# Shaping a nanobody against an anti-sigma factor antagonist

The target is an anti-sigma factor antagonist from Bacillales, possibly a single domain of it: MLQYSTTQEDSHLTVTFDGDFDIEATELIQDTIKPMLSDYSIVTINLSKVPFVDSSGMGLLIDLVRSMESSATVVRIAEVREEVFEVFELLQLPEILGEGTFV

The starting binder is a nanobody of 125 residues: EVQLQASGGGFVQPGGSLRLSCAASGYIGSNFILGWFRQAPGKEREFVSAISWGEGGLTYYADSVKGRFTISRDNSKNTVYLQMNSLRAEDTATYYCAPVGYGFGGRPERYYGYWGQGTQVTVSS

Co-folded model of the target and the binder:
Amino acid sequence: MLQYSTTQEDSHLTVTFDGDFDIEATELIQDTIKPMLSDYSIVTINLSKVPFVDSSGMGLLIDLVRSMESSATVVRIAEVREEVFEVFELLQLPEILGEGTFV
Amino acid sequence: EVQLQASGGGFVQPGGSLRLSCAASGYIGSNFILGWFRQAPGKEREFVSAISWGEGGLTYYADSVKGRFTISRDNSKNTVYLQMNSLRAEDTATYYCAPVGYGFGGRPERYYGYWGQGTQVTVSS
Repeated sequence: MLQYSTTQEDSHLTVTFDGDFDIEATELIQDTIKPMLSDYSIVTINLSKVPFVDSSGMGLLIDLVRSMESSATVVRIAEVREEVFEVFELLQLPEILGEGTFV
Repeated sequence: EVQLQASGGGFVQPGGSLRLSCAASGYIGSNFILGWFRQAPGKEREFVSAISWGEGGLTYYADSVKGRFTISRDNSKNTVYLQMNSLRAEDTATYYCAPVGYGFGGRPERYYGYWGQGTQVTVSS
């Protein structure tokens, strides 16, 4: 099961996920994570402890980032493992979501 | 677990068109991303196009097919289509549909059997 932790510094929230980012994360992302992000100027989604993102998890992550496009919140995605990032590049996510999204 | 079956390949002349189908059985979450991949003999498998079940139905295309191929879906049939127009000889390959994220850095054990036999597309005069 996917777990998370948060750290806050001023208006910057870091959400660190731990575990597989797959369909079981749907309710967590939509009901818990999304609602908390709009209160911050910068949100960093840290994926250093995420060894696997499946097809559903990929879509959830994209939806999470895109859902903030209409707000003042800047979302960044950090510490993506190499094998997971290769899939992001395959889909041209840096181009689609903005090169500055991935740090 | 999702089962995917690609079909609709065939023989076509350069400049022609084909429509491939990928039928999915089993549960598909609202954020699922399904991709088309192809492999020509002696070549590595390459990404062609993908579509999400998520809001907005985001579509993705490899540069080599942009403007010529169109991916779409019919949620009532759990089917994804790849409309291939202006076909060229270099599009000749076996085409597979598969969940994105597997076979390119994912955990292969979660997708045993998903790639199937594919469907052959041959573009030749």

The site spans helical residues of the target, including Ile23, Ser55 to Gly59, Leu90 and Leu91, and a loop around Phe52. The nanobody meets it with its three binding loops (CDR1, CDR2 and CDR3) and part of its framework. Numbering runs sequentially along each chain and follows no antibody scheme.

All structures and binding effects here are computed, not measured. Each round alters the working design, the best so far, and is compared with it.

## 1. Phenylalanine 32 to asparagine

The binder's Phe32, in CDR1, rests against the target's Ser55. With asparagine there, does the nanobody still hold on as well as before?

No, it is predicted to hold on less well, and the substitution is dropped. No reliable bound arrangement emerges, so there are no new contacts to inspect. A small polar amide may be unable to replace the ring's support for the interface or the loop.

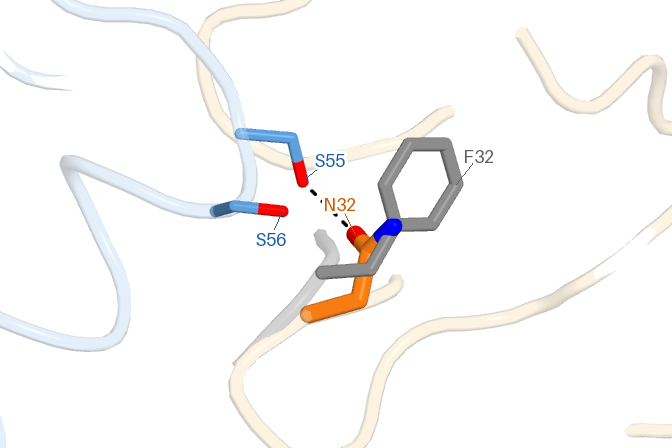
Phenylalanine 32 to asparagine near Ser55 and Ser56, with the old side chain gray, the new one orange and target residues blue. In every panel, a dashed line is a polar contact in that particular model; the description keeps to bonds found in a majority of the models.

## 2. Valine 100 to tyrosine

The binder's Val100, in CDR3, touches the target's Leu91 and forms a backbone-to-backbone hydrogen bond with its Ser55. Would you call tyrosine here a gain, a loss or neutral?

A predicted loss, so valine stays. Again the variant cannot be placed on the target with confidence. A plausible reading is that the space beside Leu91 is too tight for a large ring.

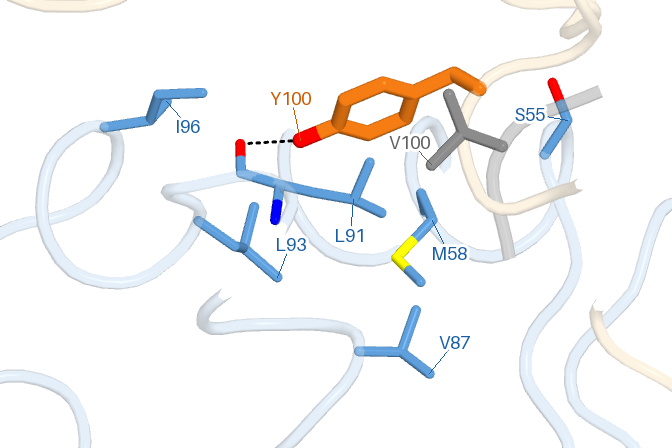
Valine 100 to tyrosine among the target's Ser55, Met58, Val87 and Leu91.

## 3. Glycine 29 to aspartate

The binder's Gly29, in CDR1, only grazes the target's Ile23. Does aspartate help or hurt?

It helps in the prediction, and Asp29 enters the working design. The new side chain lies against Ile23 and hydrogen-bonds to the target's Ser56, which the binder's Asn31 now touches too. Glycine has no side chain to offer, whereas a short carboxylate can accept a hydrogen bond from serine and may steady the loop.

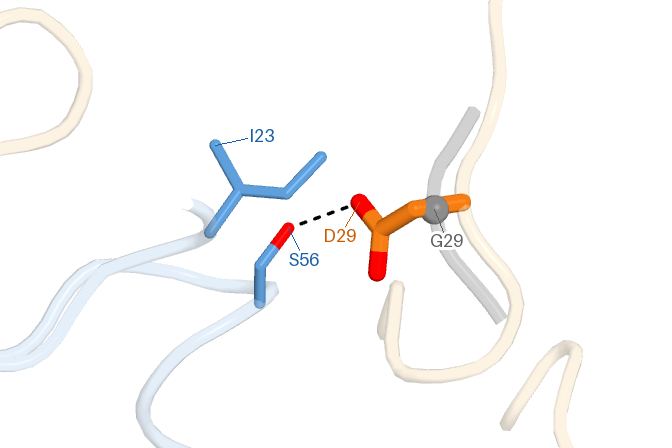
Glycine 29 to aspartate beside the target's Ile23 and Ser56.

## 4. Phenylalanine 104 to tyrosine

The binder's Phe104, in CDR3, touches the target's Leu90 in the starting model but has no consistent partner in the working design. Briefly, what does tyrosine do to binding?

It has little predicted effect, and phenylalanine is kept. Tyr104 does settle against the target's Pro51, but this contact appears to be worth little. Touching more of the target need not improve a design.

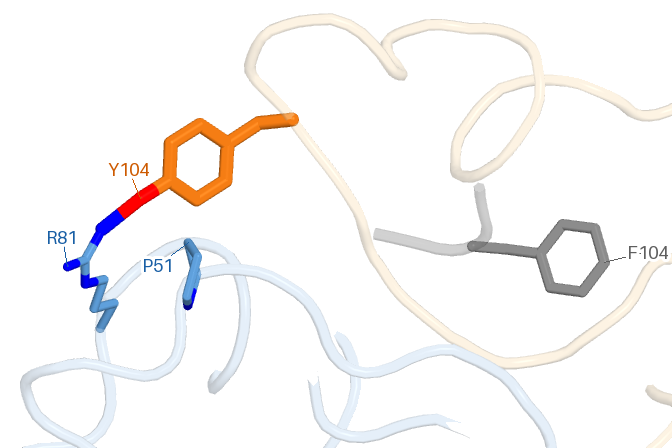
Phenylalanine 104 to tyrosine near the target's Pro51 and Arg81, with the old binder laid onto the new pose.

## 5. Tyrosine 102 to phenylalanine

In the working design, Tyr102 of CDR3 leans on the target's Glu83, and its backbone hydrogen-bonds to that of the target's Val53. Does the phenylalanine variant grip as well?

No, its modelled grip is weaker, and it is set aside. Phe102 keeps those contacts and adds the target's Val84 and Val87, while the binder's framework Phe37 loses touch with the target's Leu90. The extra packing does not explain a decline. Perhaps a ring without a hydroxyl is less comfortable beside charged Glu83.

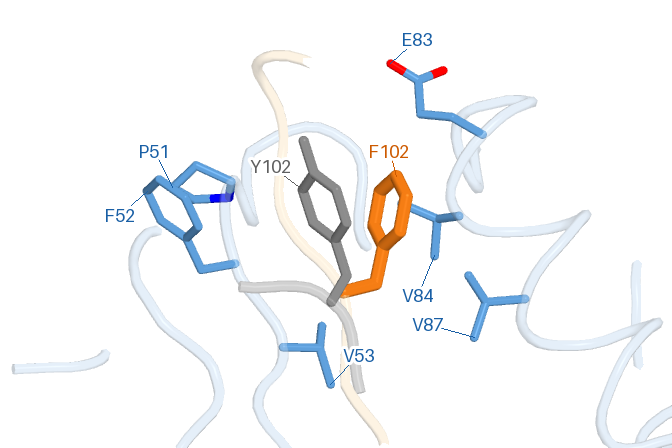
Tyrosine 102 to phenylalanine near the target's Val53, Glu83, Val84 and Val87.

## 6. Aspartate 29 to threonine

The binder's Asp29 touches the target's Ile23 and hydrogen-bonds to its Ser56. Is threonine a gain, a loss or neutral?

A computed loss, so aspartate remains. Thr29 makes the same contacts, so these alone cannot explain the result. Elsewhere, the binder's Asn31 and Phe37 part from the target's Ser56 and Leu90 respectively, while its Phe104 picks up Leu90. Threonine's branched, uncharged side chain may seat the loop differently or make a weaker hydrogen bond.

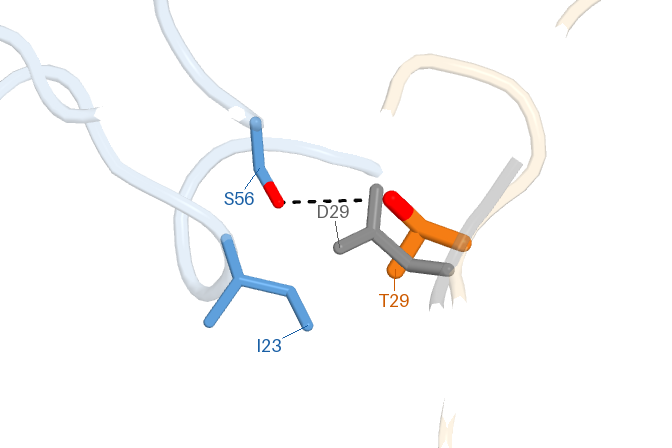
Aspartate 29 to threonine beside the target's Ile23 and Ser56.

## 7. Aspartate 29 to proline

The binder's Asp29 still bridges the target's Ile23 and Ser56. Does proline in its place help or hurt?

It is predicted to hurt and is not adopted. The modelling finds no convincing complex. Proline's side chain cannot hydrogen-bond to Ser56, and its ring restricts the backbone, which may distort CDR1.

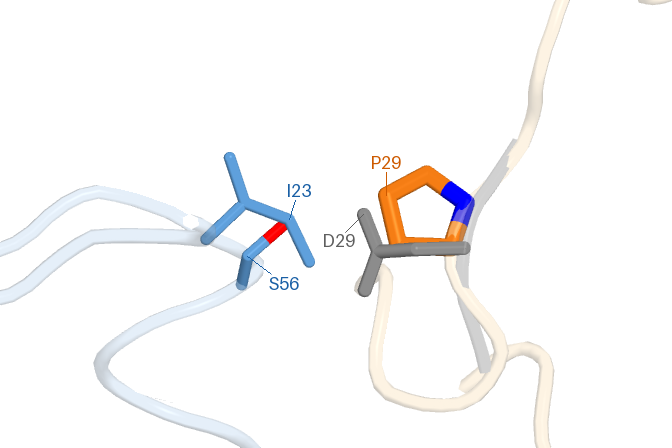
Aspartate 29 to proline near the target's Ile23 and Ser56.

## 8. Tyrosine 102 to serine

The binder's Tyr102 pairs its backbone with the target's Val53 and lays its ring on the target's Glu83. In short, how does serine affect binding?

It improves predicted binding, and Ser102 joins the working design. Serine preserves the backbone pairing, hydrogen-bonds through its hydroxyl to the Val53 backbone, and touches the target's Val84 in place of Glu83. A short polar side chain seems to suit this stretch of exposed backbone better than either ring.

The binder's Phe37 loses the target's Leu90 here, as in round 5. Since the outcomes are opposite, that contact is a poor guide.

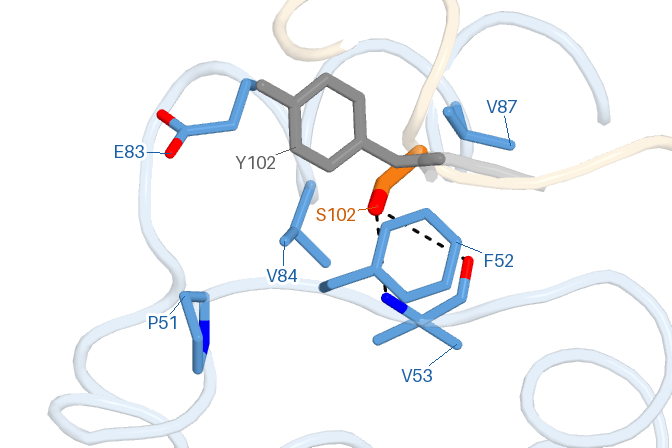
Tyrosine 102 to serine near the target's Val53, Glu83 and Val84.

## 9. Phenylalanine 32 to tyrosine and valine 100 to leucine

The binder's Phe32 sits on the target's Ser55. Its Val100 shares a backbone hydrogen bond with that serine and touches the target's Leu91. With both substitutions, does the nanobody hold on as well as before?

No, it is expected to hold on far less well, and both are discarded. The new residues retain the old contacts, and the binder's Phe37 regains the target's Leu90. However, the binder's framework Tyr60 leaves Leu91, and its Asp63 and Lys66 lose their hydrogen bonds to the target's Gln92. Added bulk may lever the framework away, though neither substitution can be blamed individually.

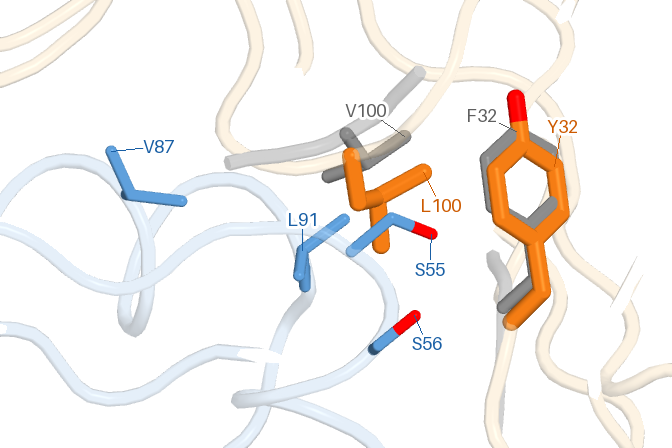
Phenylalanine 32 to tyrosine and valine 100 to leucine, with the target's Ser55, Ser56, Val87 and Leu91.

## 10. Tyrosine 27 to histidine

The binder's Tyr27, in CDR1, now just brushes the target's Ile23. Does histidine count as a gain, a loss or neutral?

Neutral in the prediction, so tyrosine stays. His27 is equally loosely engaged with Ile23, suggesting that this position contributes little. The backbone hydrogen bond between the binder's Val100 and the target's Ser55 disappears without an evident cost.

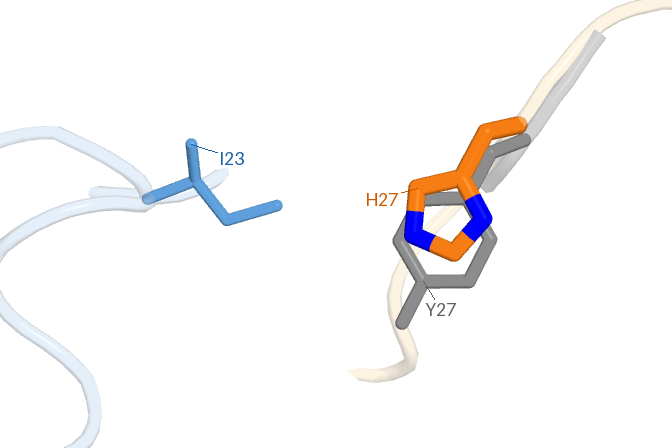
Tyrosine 27 to histidine near the target's Ile23.

## 11. Serine 102 to phenylalanine and proline 108 to glycine

The binder's Ser102 hydrogen-bonds to the target's Val53 and touches its Val84. Pro108, also in CDR3, makes no lasting contact with the target. Does the pair of substitutions help or hurt?

It hurts predicted binding, and neither is kept. Phe102 maintains the backbone pairing and contacts Glu83 and Val84, but cannot make serine's side-chain hydrogen bond. Gly108 finds no steady partner either. Rounds 5 and 8 make phenylalanine a reasonable suspect, although glycine could also loosen the loop.

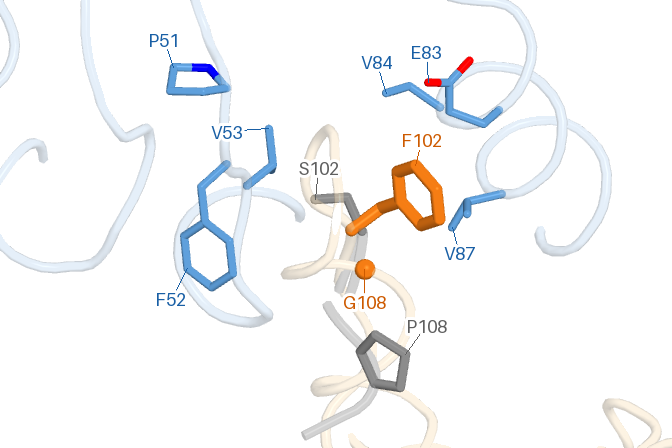
Serine 102 to phenylalanine and proline 108 to glycine, with the target's Val53, Glu83 and Val84.

## 12. Isoleucine 33 to serine

The binder's Ile33, in CDR1, nestles against the target's Met58 and Gly59, and its backbone hydrogen-bonds to the target's Ser55. Briefly, what does serine mean for binding?

It greatly impairs predicted binding, so isoleucine is retained. No dependable bound structure is found. Glycine leaves an open patch on the target's helix that isoleucine can cover, and serine is probably too small and polar to do so.

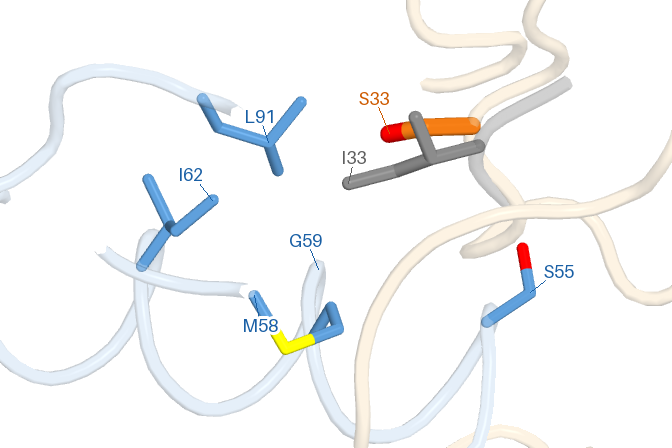
Isoleucine 33 to serine near the target's Ser55, Met58 and Gly59, with the variant laid onto the earlier design's pose.

## 13. Isoleucine 33 to histidine

The binder's Ile33 still covers the target's Met58 and Gly59 and bonds to its Ser55. Does a histidine variant hold on as well?

No, its predicted hold is much weaker, and it is dropped. This complex is also too uncertain to read contacts from. Restoring bulk with a flat, polar ring is not enough, which suggests that the patch needs isoleucine's nonpolar character, its shape, or both.

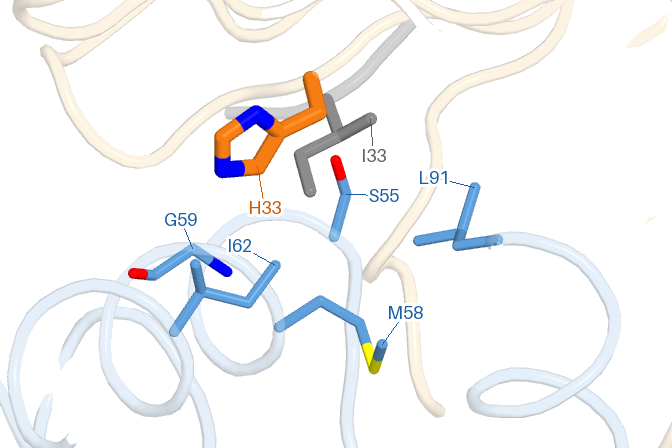
Isoleucine 33 to histidine near the target's Met58, Gly59 and Ile62, with the variant laid onto the earlier design's pose.

## 14. Asparagine 31 to histidine

The binder's Asn31, in CDR1, lies along the target's Ser56, Gly59 and Leu60. Where does histidine fall: gain, loss or neutral?

It is computed to be neutral, and asparagine stays. His31 keeps those contacts and extends to the target's Asp63. There seems to be room for a ring here, though this one brings no clear benefit.

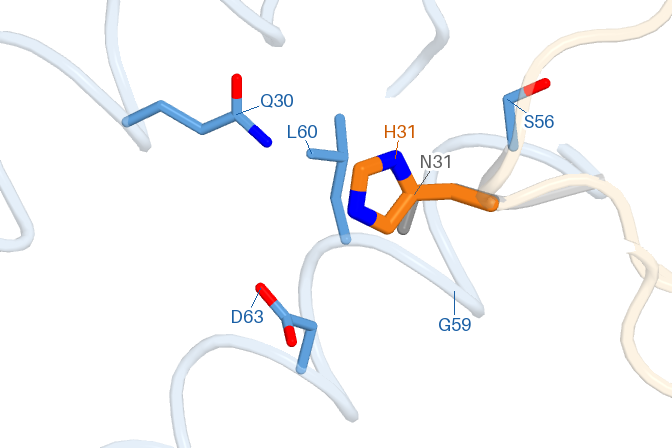
Asparagine 31 to histidine along the target's Ser56, Gly59, Leu60 and Asp63.

## 15. Asparagine 31 to tyrosine and serine 52 to threonine

The binder's Asn31 touches the target's Ser56, Gly59 and Leu60, while its Ser52, in CDR2, has no regular contact with the target. Together, do these substitutions help or hurt?

They help predicted binding, and both enter the working design. Tyr31 keeps asparagine's contacts, reaches the target's Asp63 and hydrogen-bonds to its Gln30. Thr52 stays out of steady contact, and the binder's Val100 loses its backbone bond to the target's Ser55. A broad ring over Gly59 and Leu60 is an appealing explanation, but an indirect contribution from threonine cannot be excluded.

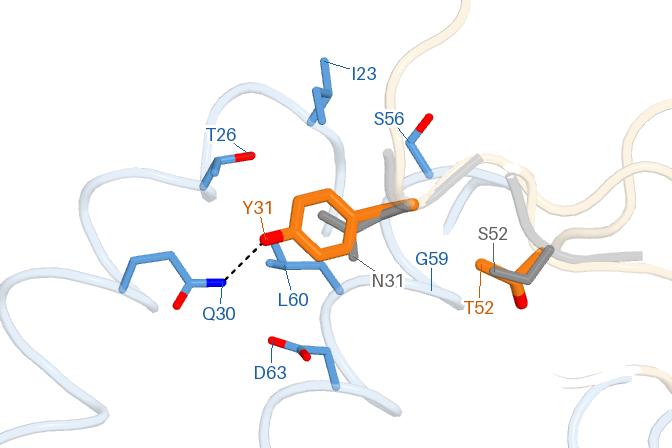
Asparagine 31 to tyrosine and serine 52 to threonine, with the target's Gln30, Ser56, Gly59, Leu60 and Asp63.

## 16. Tyrosine 31 to phenylalanine and arginine 110 to histidine

The binder's Tyr31 spans the target's helix from Ser56 to Asp63 and hydrogen-bonds to its Gln30. Arg110, in CDR3, forms a salt bridge with the target's Asp20 in the starting model but has no stable partner now. In brief, what does this pair do to binding?

It makes little predicted difference, and the working design stands. Phe31 preserves the packing without the Gln30 bond, and His110 has no stable partner either. Unless the substitutions offset each other, the ring at position 31 seems to matter more than its hydroxyl.

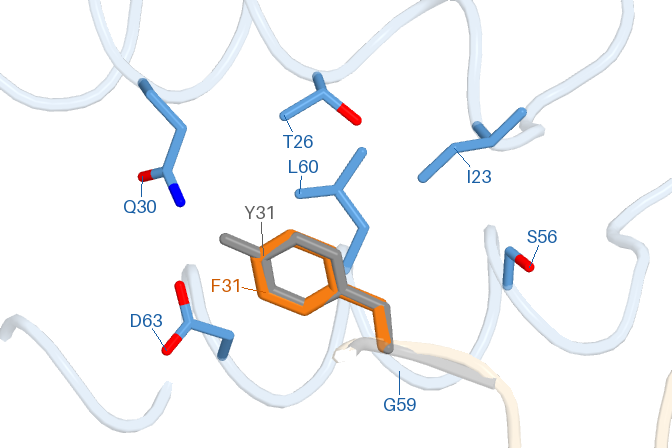
Tyrosine 31 to phenylalanine near the target's Gln30, Ser56, Gly59, Leu60 and Asp63.

## The resulting design

The best design overall comes from round 15: EVQLQASGGGFVQPGGSLRLSCAASGYIDSYFILGWFRQAPGKEREFVSAITWGEGGLTYYADSVKGRFTISRDNSKNTVYLQMNSLRAEDTATYYCAPVGSGFGGRPERYYGYWGQGTQVTVSS

It differs from the start by Asp29, Tyr31, Thr52 and Ser102. It is predicted to bind far better, and its interface is modelled with confidence.

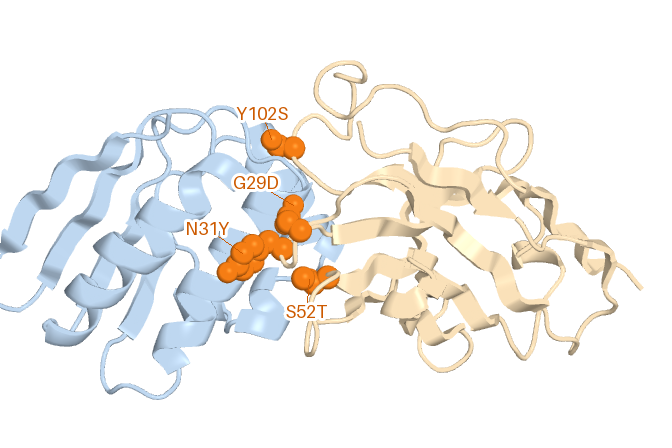
The final complex, with the target pale blue, the binder pale orange and the side chains that differ from the start as orange spheres.

## What this target wants from a binder

The predictions favor a CDR1 fitted closely to the target's helix from Ser55 to Asp63. That means aspartate at binder position 29 to meet Ser56, phenylalanine at 32 against Ser55, and nonpolar isoleucine at 33 over Met58 and Gly59. Tyrosine or phenylalanine appears to suit 31, though both are seen only alongside Thr52.

In CDR3, they favor compact valine at 100 beside the target's Leu91, and small, polar serine at 102 against the target's Val53 backbone. In the framework, the binder's Phe37, Phe47 and Tyr60 cover the hydrophobic patch around the target's Leu90 and Leu91, while the binder's Asp63 and Lys66 bond to the target's Gln92. None of these framework residues is varied, so their importance is inferred.

The predictions disfavor threonine or proline at 29, asparagine at 32, serine or histidine at 33, tyrosine at 100, aromatic rings at 102, and enlarging 32 and 100 together. Positions 27, 104 and 110 appear to matter little for the substitutions tried.